The target was an HMA domain-containing protein from Rhodobacterales.

Target sequence (possibly one domain of the protein): MKTLMIFSVPKMTCGHCISAIEKGIKAKGPSAVIATDLDLYLVTVQSTLEQAAVRQTIVDAGYDASVA

Starting nanobody binder, numbered sequentially along the chain: EVQLVESGGGLVEAGGSLRLSCVASGLTSPRVVMAWFRQVPGQEREFVSHIYWRFGITYYADSVKGRFTISRDNAKNAMYLQMNELKPDDTAVYYCAAEENVTQITEGEEDYRFWGQGTQVTVSS

Modelled complex:
């Protein structure tokens, strides 16, 4: 079962940031659907991955993340 | 006040198609998910499909995947369910549901606070 998850990532300000985050998530869950919002600084992930694991992946990519 | 109004239900022969509509008002969050559920009397509501409004990210229950398509029209604040290749087992009351300020959404009806009145879909053999 896939879960839709939304995270606040306030320091995600550019395309390079987005690419790093997407790459990290796809490495752990290749079937994940990812959308990013540079206006609201939100990362949306639809995946079978756990919410905590997705958050940690964003953090590991270098960007603070919280549940939105 | 959030209001959801479904329309488009009716009687259709097996193999036919119907398009359901849900017009929403009062939703103010940028993080909105809208969904379709269906219910046969005496059973719990069954998840059909959802759409994350901002990016159009969709998800479908296995029983309808490939036959049903959820979509949105942002200008009309409307969500649609195009139902093709209808089967008698699709007979149910179809409900529009919505949730705002979303942080996580699964297939559970408990994830949604706002519900429409329902529209009956009957598929004859």
């Amino acid at each position: 079962m896939k879960t839709l998850m939304i995270f606040s990532v306030p320091k995600m300000t550019c395309g390079h940031c987005i690419s790093a985050i997407e790459k990290g998530i796809k490495a752990k869950g290749p079937s994940a659907v990812i959308a990013t919002d540079l206006d609201l600084y939100l990362v949306t992930v639809q995946s079978t991955l756990e919410q905590a694991a997705v958050r940690q992946t964003i953090v590991d990519a270098g960007y603070d993340a919280s549940v939105a | 006040e959030v209001q959801l109004v479904e329309s488009g239900g009716g009687l259709v022969e097996a193999g036919g198609s119907l398009r359901l509509s849900c017009v929403a008002s009062g939703l103010t969050s940028p993080r909105v998910v809208m969904a379709w559920f269906r219910q046969v009397p005496g059973q719990e509501r069954e998840f059909v499909s959802h759409i994350y409004w901002r990016f159009g990210i969709t998800y479908y229950a296995d029983s309808v995947k490939g036959r049903f398509t959820i979509s949105r029209d942002n200008a009309k604040n409307a969500m649609y369910l195009q139902m093709n290749e209808l089967k008698p087992d699709d007979t149910a009351v179809y409900y529009c549901a919505a949730e705002e300020n979303v942080t996580q959404i699964t297939e559970g009806e408990e994830d949604y606070r706002f519900w429409g009145q329902g529209t009956q879909v009957t598929v004859s053999s």

All structures and binding effects described here were predicted by computation, not measured in a laboratory.

In the first round, the binder bearing V33P was predicted to hold the target far less well than the starting design. The binder's Val33, in CDR1, had only grazed target Leu4, yet with proline no reliable binding arrangement was found. So marginal a contact did not explain the loss, but proline restricts the backbone and may have disturbed the fold supporting the loops.

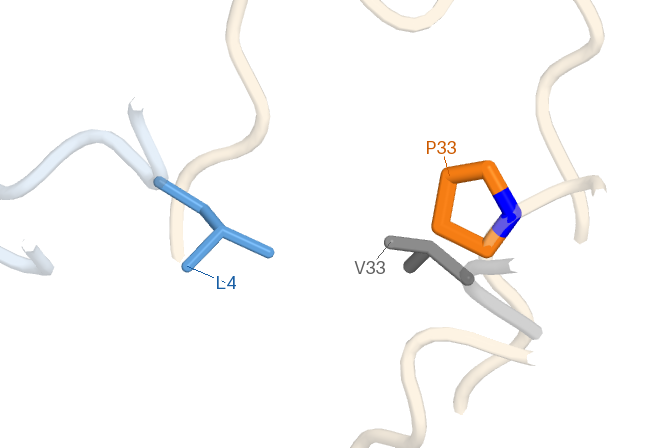
Close-up of V33P near target Leu4, with the old side chain in gray, the new one in orange and target residues in blue. Each close-up shows one of several predicted models, with close polar atoms joined by dashes; only those that persist from model to model count as bonds in the text.

The Y59R variant was also modelled as binding far worse. Tyr59, in CDR2, had rested against target Lys2, whereas the arginine variant could not be placed with confidence. Bringing a positive charge next to a lysine may have been unfavorable.

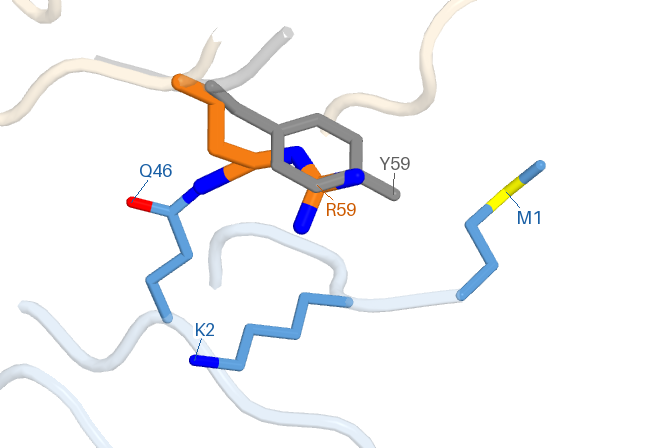
Close-up of Y59R with target Met1, Lys2 and Gln46.

In predicted binding, Q104I made the binder superior to the running best. Gln104, in CDR3, had contacted target Thr3 and formed a hydrogen bond with Gln51. Isoleucine gave up that bond, kept Thr3 and reached Met5, suggesting that nonpolar packing was worth more here than the polar link. The mutation was carried forward.

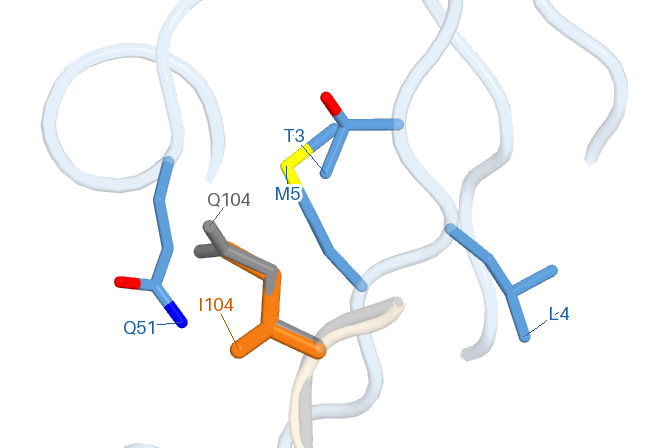
Close-up of Q104I with target Thr3, Leu4, Met5 and Gln51.

Carrying I57V, the binder formed a far weaker computed interaction than the running best. Ile57, in CDR2, had lain against the target's Val33 and Gln46. Valine is only one carbon smaller, but the variant yielded no dependable model of the complex, which hinted that a close fit mattered here.

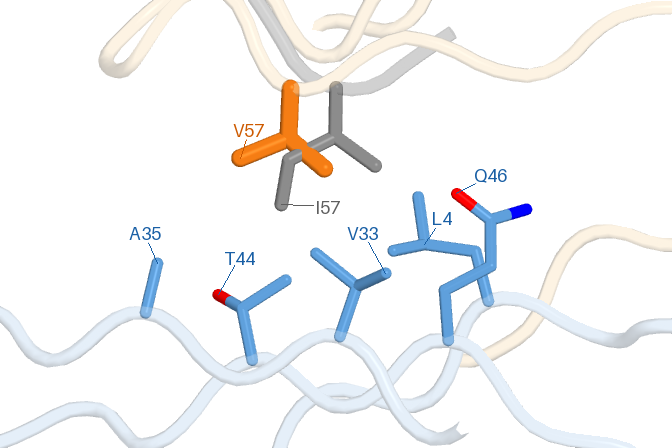
Close-up of I57V with target Leu4, Val33, Ala35, Thr44 and Gln46.

The modelled interface for T103S was better than that of the running best. Both residues at this CDR3 position made a backbone-to-backbone hydrogen bond with target Ile6. Threonine had also leaned on target Val67 and Ala68, whereas serine instead formed a hydrogen bond with the Ala68 backbone. Removing the methyl group may have let the hydroxyl settle against the end of the target chain. T103S joined Q104I in the running best.

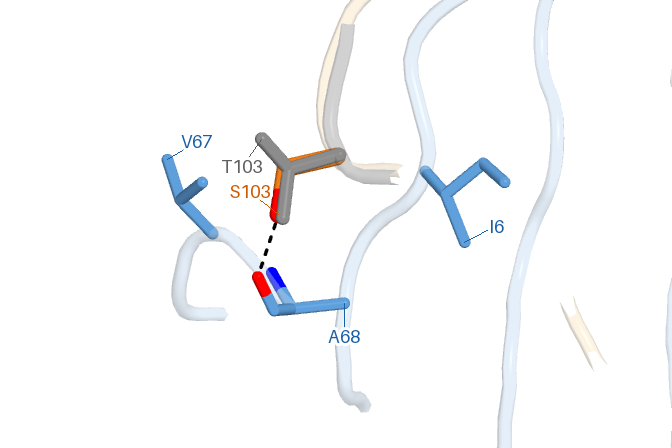
Close-up of T103S with target Ile6, Val67 and Ala68.

The binder bearing Y59R, now on this updated background, was predicted to hold the target less well than the running best. Here Tyr59 both touched target Lys2 and hydrogen-bonded to its backbone, and arginine preserved both interactions. The contacts therefore did not account for the decline, although repulsion between like charges remained plausible.

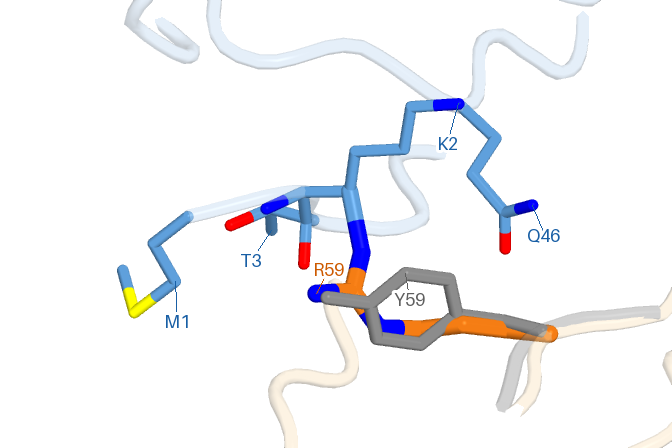
Close-up of Y59R with target Met1, Lys2, Thr3 and Gln46.

The I57V variant, also retested on this background, was modelled as binding far worse. Valine still touched the target's Val33 but no longer reached Gln46, and the hydrogen bond from the backbone of binder Thr58 to Gln46 disappeared. The extra carbon of isoleucine apparently helped to seat this stretch of CDR2.

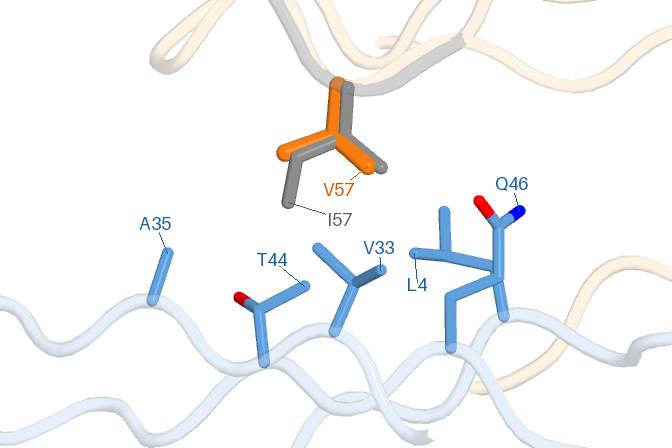
Close-up of I57V with target Leu4, Val33, Ala35, Thr44 and Gln46.

In predicted binding, S103R left the binder far inferior to the running best. Arginine kept the backbone bond to target Ile6 but, much like the original threonine, lay against Val67 and Ala68 without bonding to the latter. Binder Arg31 also lost its contact with Ala68. A long, positively charged side chain may have crowded or repelled that neighboring arginine.

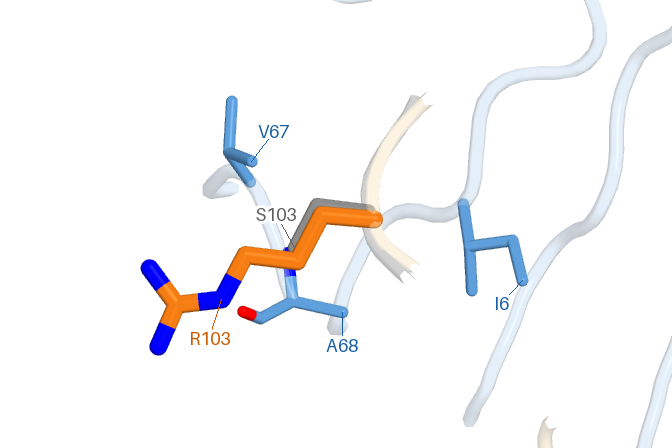
Close-up of S103R with target Ile6, Val67 and Ala68.

Carrying R31S, the binder formed a much weaker computed interaction than the running best. Arg31, in CDR1, had spanned target Ile6, Leu42 and Ala68, and with serine the position of the binder became uncertain. The long hydrocarbon stem of arginine probably covered a nonpolar patch that serine was too short to reach.

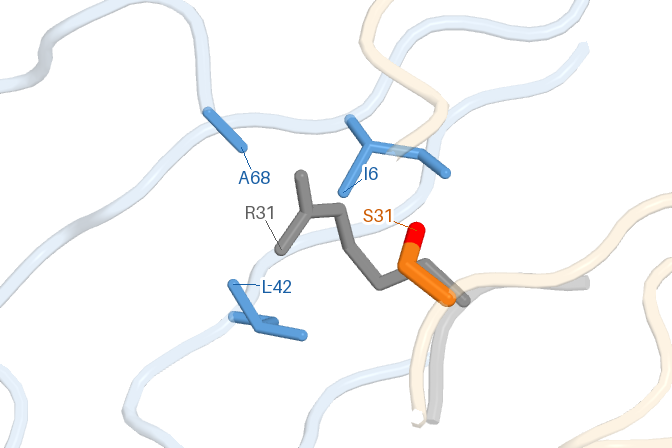
Close-up of R31S with target Ile6, Leu42 and Ala68.

The modelled interface for Y59D was about as good as that of the running best. Aspartate stayed in contact with target Lys2 but lacked the hydrogen bond that tyrosine had made to its backbone. Either that bond contributed little, or a negative charge near the lysine offset its loss. Tyr59 was retained.

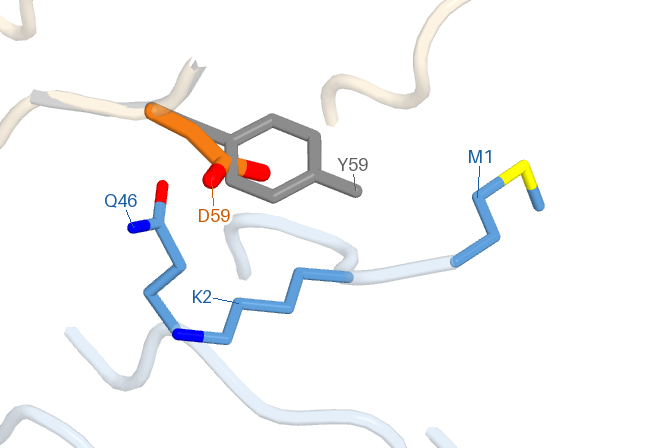
Close-up of Y59D with target Met1, Lys2 and Gln46.

The binder bearing Y52E was predicted to hold the target about as well as the running best. Tyr52, in CDR2, had covered target Leu4, Ile6 and Thr44, while glutamate met only Leu4. The contacts did not show why the smaller footprint was tolerated, but the aromatic ring appeared not to be essential. The mutation was not adopted.

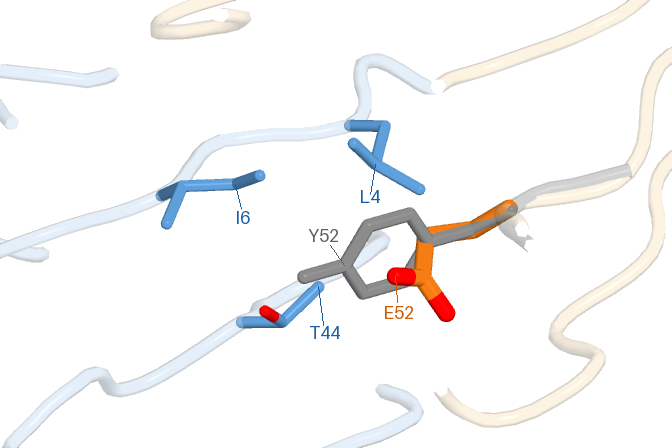
Close-up of Y52E with target Leu4, Ile6 and Thr44.

The Y52S variant was modelled as binding worse than the running best. Of tyrosine's partners on the target, serine only brushed Leu4. Binder Ile57 gained contacts with target Ala35 and Thr44, while the Thr58 backbone lost its bond to target Gln46. Together with the glutamate result, this suggested that position 52 needed enough length to reach Leu4 and keep CDR2 from shifting.

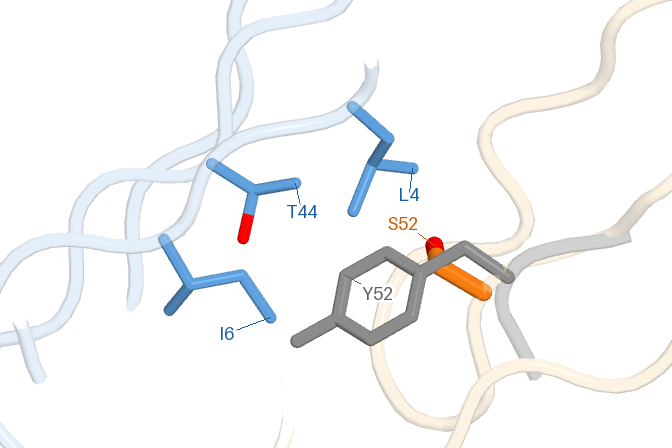
Close-up of Y52S with target Leu4, Ile6 and Thr44.

In predicted binding, I105L made the binder inferior to the running best. The backbone-to-backbone hydrogen bond between this CDR3 position and target Leu4 survived, but binder Tyr59 lost its bond to the backbone of target Lys2. Since Y59D had lost the same bond without evident cost, that change was an incomplete explanation. Isoleucine branches at the beta carbon and may have better supported an extended backbone.

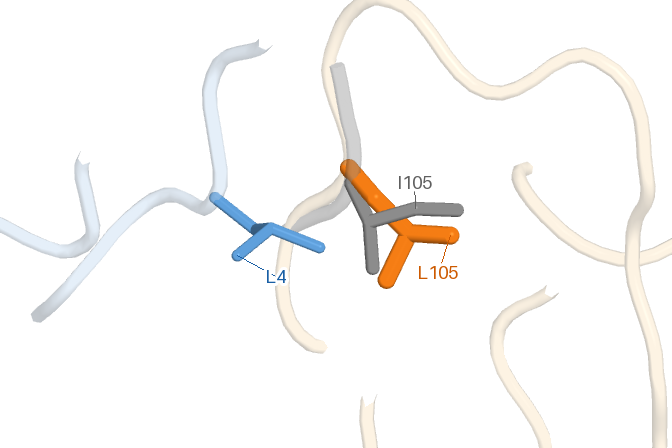
Close-up of I105L with target Leu4.

Carrying I105M, the binder formed a weaker computed interaction than the running best. Methionine kept the backbone bond to target Leu4 and even added packing against that residue, so the contacts did not explain the result. Like leucine, it lacks a beta branch, consistent with a role for isoleucine in shaping the loop.

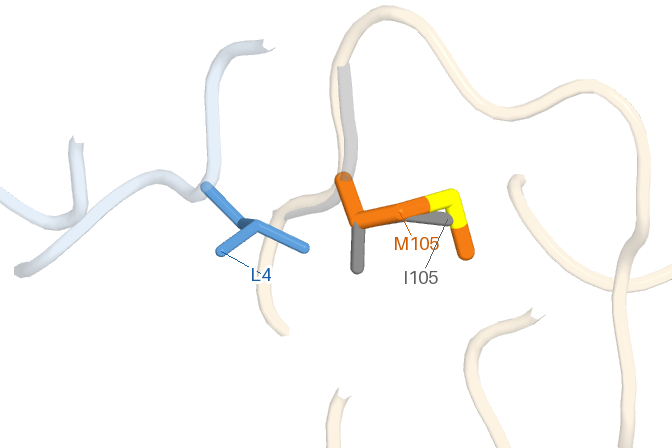
Close-up of I105M with target Leu4.

The modelled interface for E107D was roughly equal to that of the running best. Glu107, in CDR3, had touched target Met1, whereas the shorter aspartate made no persistent contact with the target. This interaction at the start of the target chain seemed to contribute little, and the running best was unchanged.

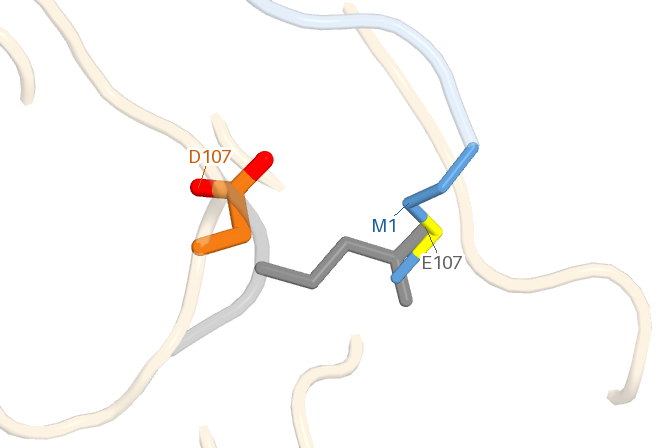
Close-up of E107D with target Met1.

The binder bearing Y59L was predicted to hold the target better than the running best. Leucine remained against target Lys2 without tyrosine's hydrogen bond, and binder Glu107 lost its contact with target Met1. Earlier rounds had suggested that both interactions were dispensable. No new contact explained the gain, but leucine may have suited the hydrocarbon stem of the lysine without the repulsion expected from arginine. The mutation was kept.

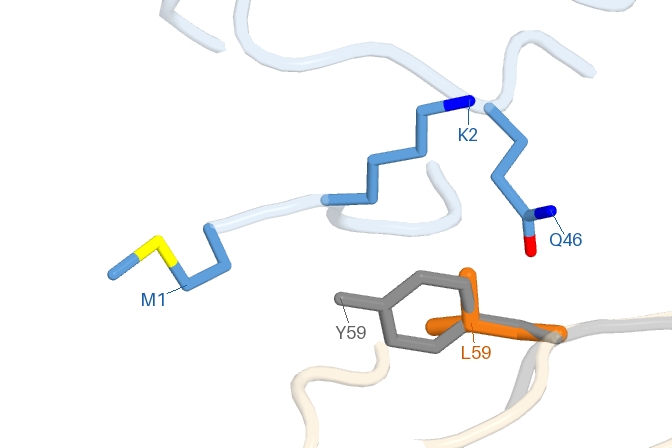
Close-up of Y59L with target Met1, Lys2 and Gln46.

The best design overall was Y59L+T103S+Q104I. It had a confidently modelled interface, in which Ile104 also touched target Gln51, and was predicted to bind far better than the starting design.

Final sequence: EVQLVESGGGLVEAGGSLRLSCVASGLTSPRVVMAWFRQVPGQEREFVSHIYWRFGITLYADSVKGRFTISRDNAKNAMYLQMNELKPDDTAVYYCAAEENVSIITEGEEDYRFWGQGTQVTVSS

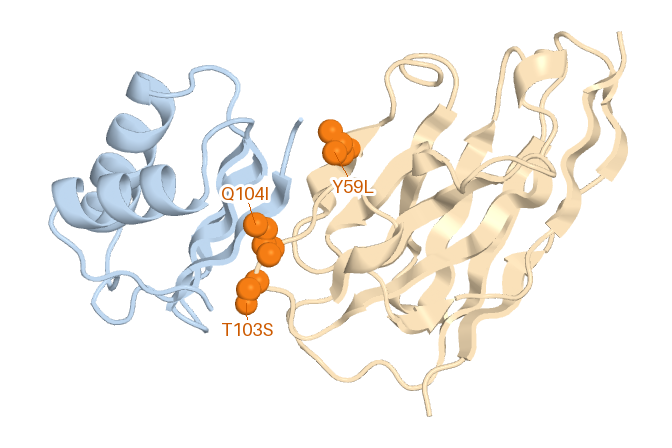
The whole final complex, with the target in pale blue, the binder in pale orange and the side chains that differ from the start as orange spheres.

Overall, the predictions favored a binder that paired its CDR3 backbone with the target strand at Leu4 and Ile6. Within that loop, they favored a small hydroxyl side chain at position 103 to bond with target Ala68, a nonpolar one at 104 against target Thr3 and Met5, and isoleucine at 105. Elsewhere, they favored the long Arg31 across target Ile6, Leu42 and Ala68, Ile57 against target Val33 and Gln46, leucine at 59 beside target Lys2, and a side chain at 52 long enough to reach target Leu4. The salt bridge from binder Arg54 to target Asp37, the bond from binder His50 to target Gln46, and the contacts of binder Pro30, Phe55 and Val102 were present in both the starting and final designs but were not tested.

The predictions disfavored proline at binder position 33, arginine at 59 or 103, serine at 31 or 52, and even conservative replacements for the isoleucines at 57 and 105.